# Reading the interface between a nanobody and a YdhG-like protein

The surface covered by this nanobody is a patch of strands and loops, with aromatic side chains at its center and basic ones around its rim. It belongs to a YdhG-like domain-containing protein from the Terrabacteria group. All structures and outcomes here are computed, and none has been checked by experiment.

Target sequence: MMAAPASVEEYLVALPERQRVALGMLRKTIKAAAPGVTEAISYGMPAFKLNGRFLVSYAAFRNHCSLFPASEAVREALGEELKPYFTGKGTIRFSADEPLPGALVKRIVQVRIEEIAARSRR

Starting nanobody: QVQLQESGGGLVQPGGSLRLSCAASGRISSIYFASWFRQAPGKEREFVAVAIDDDDEIFYADSVQGRFTVSRDDAKNTVYLQMNSLKPEDTAVYYCAIDLNPASPGEDPYWGQGTQVTVSA

Predicted complex (target, then binder):
Amino acid sequence: MMAAPASVEEYLVALPERQRVALGMLRKTIKAAAPGVTEAISYGMPAFKLNGRFLVSYAAFRNHCSLFPASEAVREALGEELKPYFTGKGTIRFSADEPLPGALVKRIVQVRIEEIAARSRR
Amino acid sequence: QVQLQESGGGLVQPGGSLRLSCAASGRISSIYFASWFRQAPGKEREFVAVAIDDDDEIFYADSVQGRFTVSRDDAKNTVYLQMNSLKPEDTAVYYCAIDLNPASPGEDPYWGQGTQVTVSA
Repeated sequence: MMAAPASVEEYLVALPERQRVALGMLRKTIKAAAPGVTEAISYGMPAFKLNGRFLVSYAAFRNHCSLFPASEAVREALGEELKPYFTGKGTIRFSADEPLPGALVKRIVQVRIEEIAARSRR
Repeated sequence: QVQLQESGGGLVQPGGSLRLSCAASGRISSIYFASWFRQAPGKEREFVAVAIDDDDEIFYADSVQGRFTVSRDDAKNTVYLQMNSLKPEDTAVYYCAIDLNPASPGEDPYWGQGTQVTVSA
């Protein structure tokens, strides 16, 4: 019987080298920006959770990599800076050869942390 | 309120094909994650496939890669799973799951009731 990757490490090891390197860098940047996050596999993809809540997820696909989500809060806060990477369904796409700038990733994560905190207070 | 209804399950011989459908009704503004899971008797529910975007953001469990195709028709709020080259180990109840909120996928998805797929040895 098949199983999804048991861990983020198993997911990353199975990727072609270019994607593994790019997502490994992304993973490190997210971890640094969000101390206290946990990692899991969700929908077959690496996901970060903060206090049991979905924070961000990322994955490699055939011709690109993606970071999720570009929620309304993320789009409003980053505006024009996010535009080159945004697709219309809440996905941030990039090439393994042209990774997202680290500063952009950190800002996305910070907005998501604030968004999660705001939803919890309600 | 959102209701999901799966259909298309049944009994099929190894090597056969089935196409599952999942029709969503109710208050639906936009579907974000459209996914399929399955549960064999005595086992935990497991991920099969997800479609985040119709064209390029589709991910499959390793065991079904190349045999199954997930797709979605957002105009009809319907999710599909085309299952080819079926094997006895694909026998399970198949569940559709839909996340509507991009801020919280996986936290409270809507689930269908499931449809049985049986691949006879």

Numbering runs sequentially along each chain and follows no antibody scheme. Mutations are always in the binder, and each variant is compared with its parent, the best design so far.

## 1. V50Y and D56T

In CDR2, V50 rests against target Y43, while D56 touches target H64 and forms a salt bridge with R93. Is this variant a predicted upgrade or downgrade for binding?

A large downgrade. Y50 still meets Y43, but T56 gives up the salt bridge, and binder D99 loses its hydrogen bond to Y43. Crowding around Y43, the missing charge, or both may be responsible.

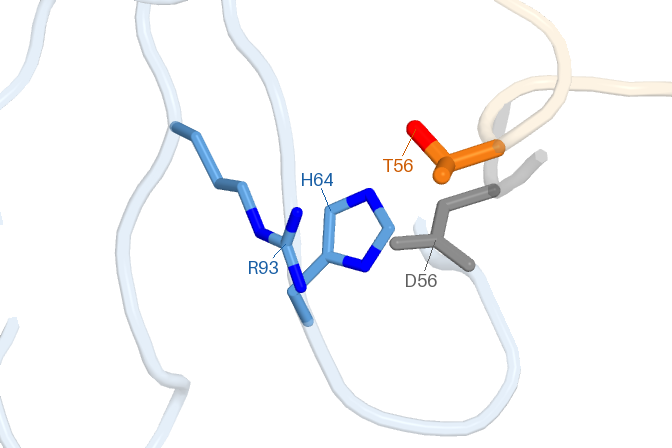
D56T beside target H64 and R93, with the old side chain gray, the new one orange and target residues blue. Only one of the repeated predictions is pictured each time, with dashes for its possible hydrogen bonds; only those that persist from model to model count as bonds in the text.

## 2. I52V and D99M

I52 in CDR2 lies against target M45 and F68, and D99 in CDR3 hydrogen-bonds to target Y43. Is the variant expected to hold the target more tightly?

Seemingly not; its grip loosens. The binder shifts, V52 keeps only F68, and M99 trades the hydrogen bond for packing against target Y43 and F54. Either mutation could be the cause.

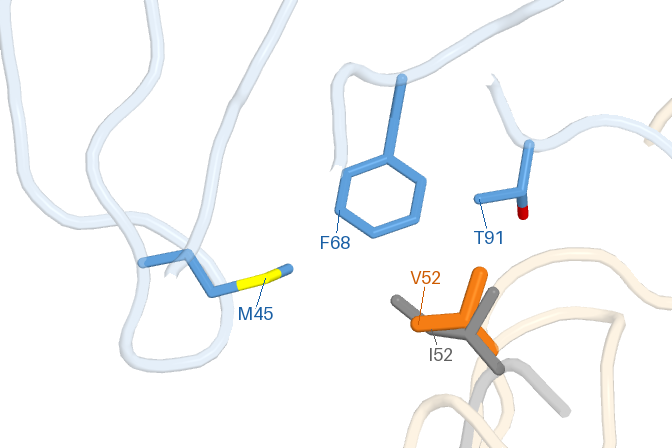
I52V with target M45, F68 and T91.

## 3. P109Y

P109 in CDR3 only grazes target Y43. Does P109Y weaken predicted binding?

Yes, it does. Y109 packs against Y43 and hydrogen-bonds to it, but binder D99 loses its own bond there. The newcomer may simply displace a better partner.

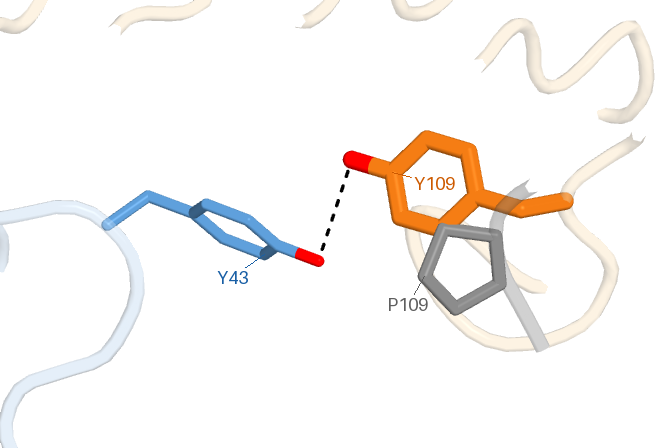
P109Y with target Y43.

## 4. G106S

The backbone of G106 in CDR3 hydrogen-bonds to target Y43. With G106S, would you predict a stronger or weaker binder?

Neither; it is comparable to the parent. Serine leans on Y43 in place of that bond, and binder A103 and E107 lose their links to target R119. The new packing may offset these losses, or they may matter little.

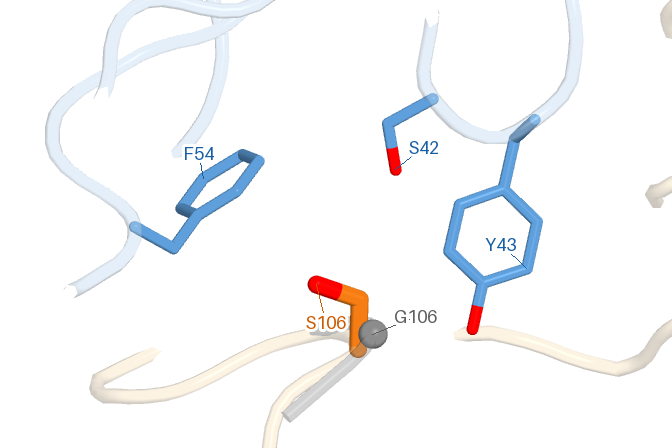
G106S with target S42, Y43 and F54.

## 5. A103V

A103 in CDR3 makes backbone hydrogen bonds to target R112 and R119. For predicted binding, is A103V an upgrade or a downgrade?

Neither; a sideways move. Valine keeps the R112 bond and rests against R119, which now hydrogen-bonds to binder S104. This looks like an even exchange.

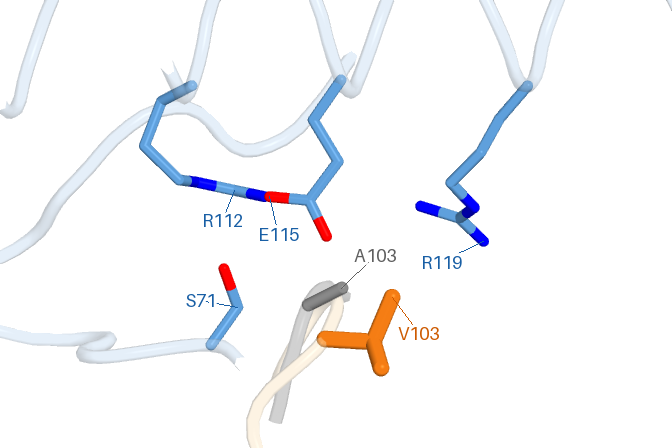
A103V with target S71, R112, E115 and R119.

## 6. E57W

E57 in CDR2 lies against target F61, F68 and T91, hydrogen-bonds to H64, S66 and T91, and pairs with the charge of R93. Does E57W tighten the modelled hold?

Seemingly not; it loosens greatly. Tryptophan reaches M45 and keeps the S66 bond, but the other polar links vanish, as does binder D56's salt bridge to R93. The bulky ring probably suits this partly polar site poorly.

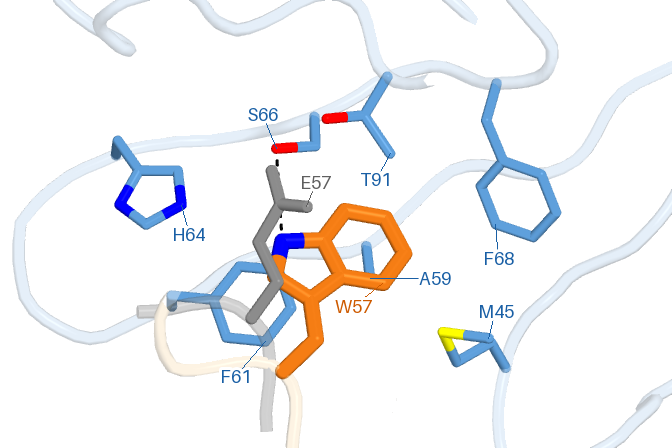
E57W with target M45, A59, F61, H64, S66, F68 and T91.

## 7. Y32F and E57S

Y32 in CDR1 lies along target K89 and G90, hydrogen-bonding to the G90 backbone. E57 has the polar network just described. Does this pair weaken predicted binding?

No, it strengthens it, and this variant becomes the parent. F32 loses the hydrogen bond but adds target F68 to its packing. S57 retains only target F61 and the H64 bond. A small serine may leave room for the ring to settle against F68, though this comparison cannot divide the credit.

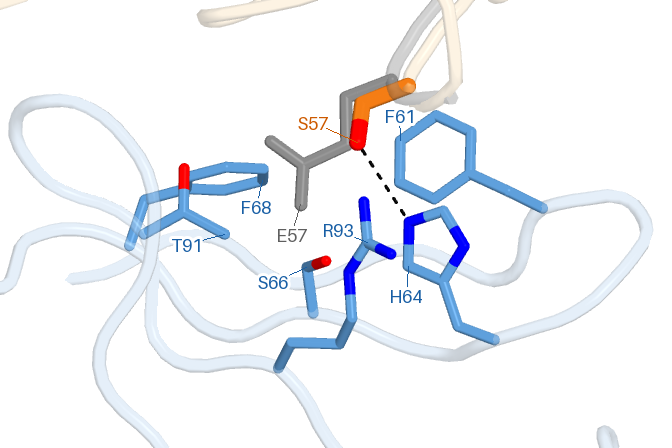
E57S with target F61, H64, S66, F68, T91 and R93.

## 8. F32Y

F32 now sits against target F68, K89 and G90. If tyrosine returns while S57 stays, is the predicted binder stronger or weaker?

Weaker. Y32 hydrogen-bonds to target G90 and T91 but leaves F68. This isolates the benefit of phenylalanine alongside S57, and suggests that ring packing is worth more here than the hydroxyl's bonds.

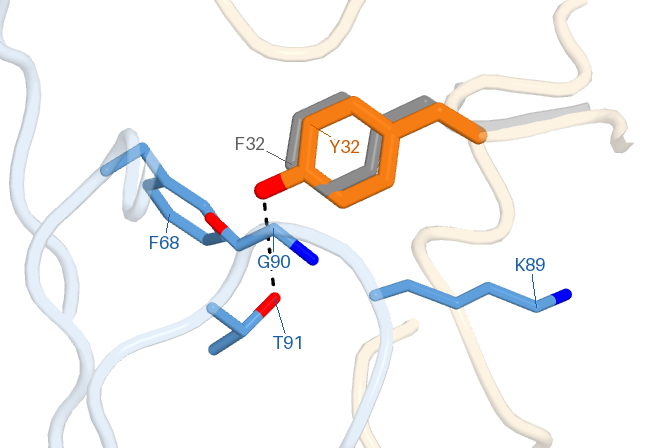
F32Y with target F68, K89, G90 and T91.

## 9. D56W and I58H

In this parent, D56 only brushes target F61, H64 and R93, and its CDR2 neighbor I58 skims F61. Is the variant an expected upgrade or downgrade for binding?

A downgrade. Neither new ring makes firm contact, so the contacts leave the decline unexplained.

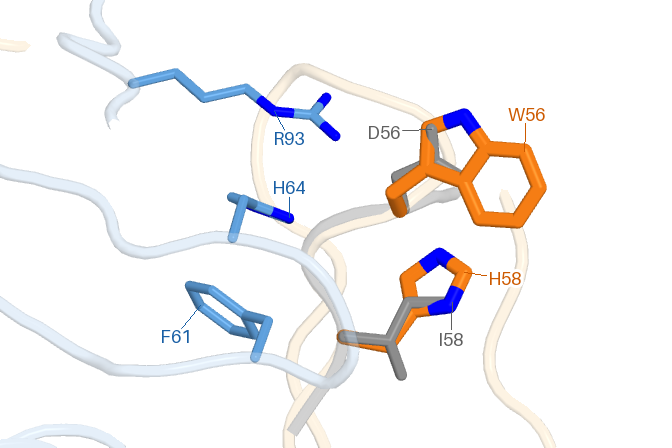
D56W and I58H with target F61, H64 and R93.

## 10. F33A and P109V

F33 in CDR1 presses on target Y43 and M45, while P109 hardly meets Y43. Is this variant predicted to hold on more tightly?

Seemingly not; its grip is far looser. Both new residues only graze Y43, and binder S30 and F32 slip off target K89. Removing the F33 ring is the likelier cause, but neither mutation is tried alone.

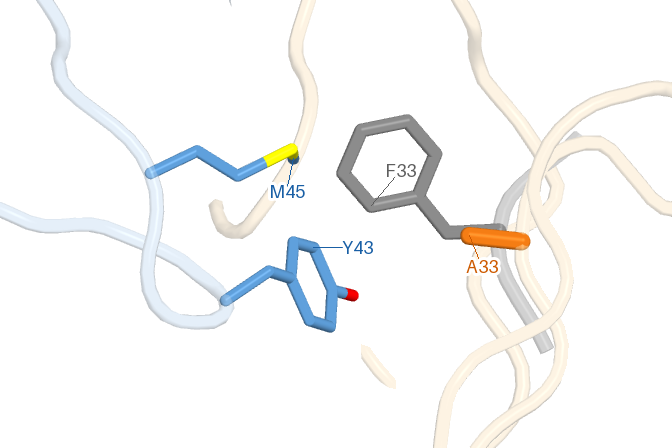
F33A with target Y43 and M45.

## 11. P105I

P105 in CDR3 rests on target F54. Does P105I weaken computed binding?

No, it strengthens it, and the mutation is carried forward. Isoleucine touches both F54 and Y43, although binder V50 loses contact with Y43. The branched hydrophobic side chain probably fills the space between the rings better than proline.

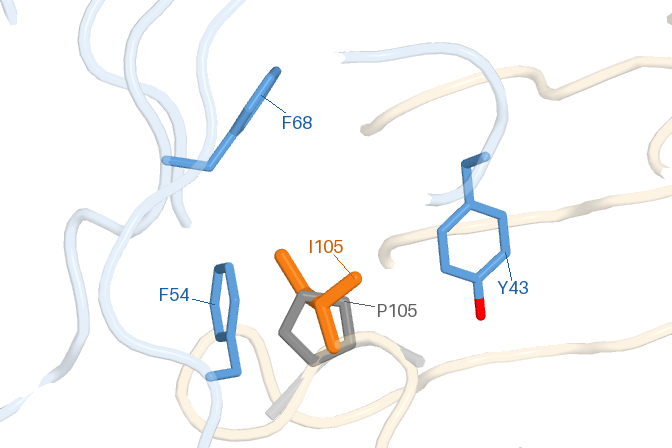
P105I with target Y43, F54 and F68.

## 12. F32V

F32 still spans target F68, K89 and G90. Would you expect F32V to give a stronger or weaker binder?

Weaker. Valine barely reaches K89, and binder S30 and D53 lose contacts with the same target loop. Binder F33 picks up F68, apparently without making up for the missing ring.

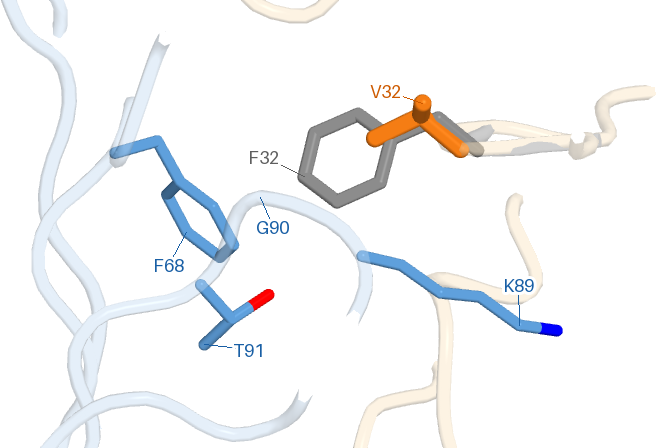
F32V with target F68, K89, G90 and T91.

## 13. D56K and D99P

D56 lightly touches target H64, and D99 hydrogen-bonds to target Y43. For modelled binding, is this an upgrade or a downgrade?

A large downgrade. K56 stays peripheral, and P99 has no lasting target contact. Proline removes the Y43 bond and may distort CDR3, while lysine brings positive charge to a region near target R93. Their effects cannot be separated.

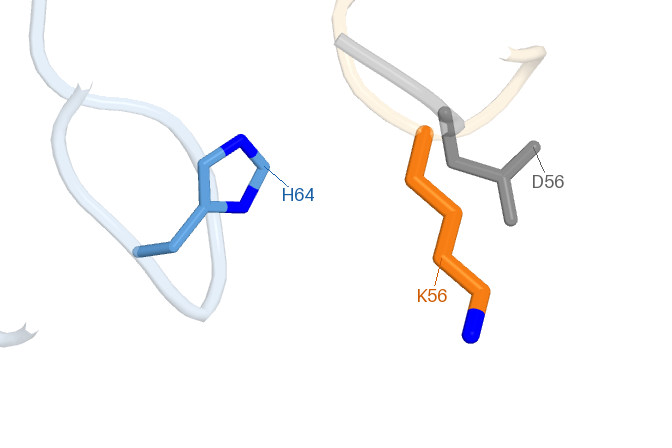
D56K with target H64.

## 14. F32L

The F32 ring links target F68 with K89 and G90. Does F32L give a tighter predicted hold?

Seemingly not; the hold weakens sharply. Leucine keeps only G90, the binder shifts, and its S30 and D53 lose contacts with target K89. Together with the valine result, this suggests that the site needs a flat ring as well as hydrophobicity.

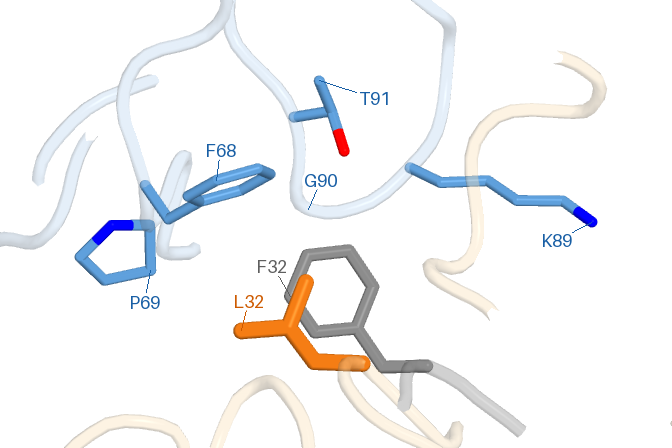
F32L with target F68, P69, K89, G90 and T91.

## 15. F59L

F59 in CDR2 lies against target Y11 and G44. Does F59L weaken predicted binding?

No, it strengthens it, and the mutation is kept. L59 packs against target M45 and F61 instead, while binder I52 loses M45. The smaller, more flexible side chain seems to fit this hydrophobic spot better.

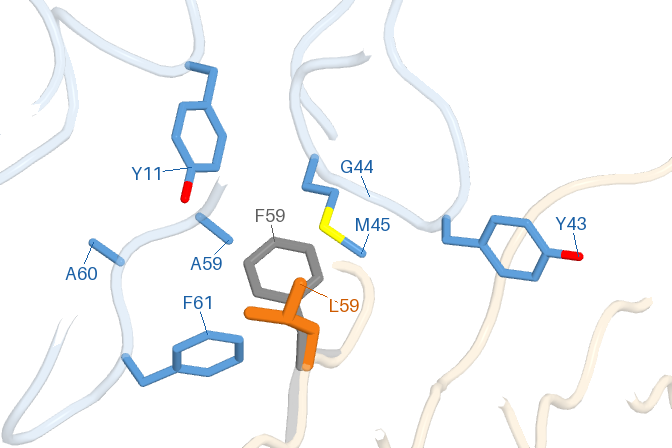
F59L with target Y11, Y43, G44, M45, A59, A60 and F61.

## What the target asks of a binder

The best design carries Y32F, E57S, P105I and F59L. It has a confidently modelled interface and is predicted to bind far better than the starting nanobody.

Final nanobody: QVQLQESGGGLVQPGGSLRLSCAASGRISSIFFASWFRQAPGKEREFVAVAIDDDDSILYADSVQGRFTVSRDDAKNTVYLQMNSLKPEDTAVYYCAIDLNPASIGEDPYWGQGTQVTVSA

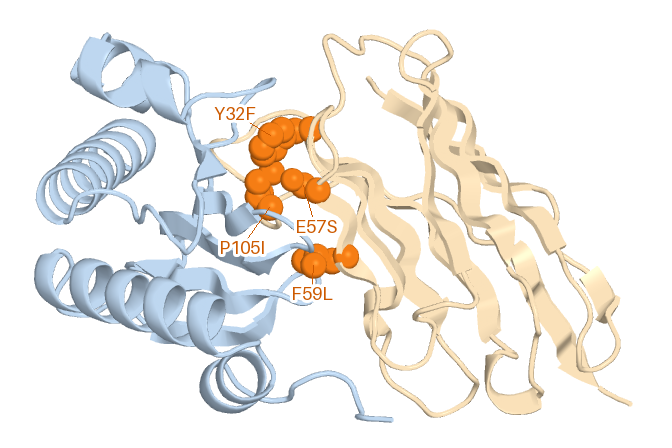
The final complex, with the target pale blue, the binder pale orange and side chains that differ from the start as orange spheres.

The predictions favor well-fitted hydrophobic packing on target Y43, M45, F54, F61 and F68. On the binder, that means phenylalanine at 32 to join F68 to the K89–G90 loop, isoleucine at 105 against Y43 and F54, and leucine at 59 against M45 and F61. Small, polar S57 works alongside F32. Keeping F33 and the D99 hydrogen bond to Y43 also looks prudent, though each is only mutated together with another position.

Around the rim, the model pairs binder D55, D74 and E107 with target R93, K89 and R53, respectively. Binder positions 103 and 106 tolerate the modest changes tried.

The predictions argue against tyrosine, valine or leucine at 32, tryptophan at 57 and tyrosine at 109. They also discourage adding a hydrogen bond that displaces an existing bond or a well-seated ring.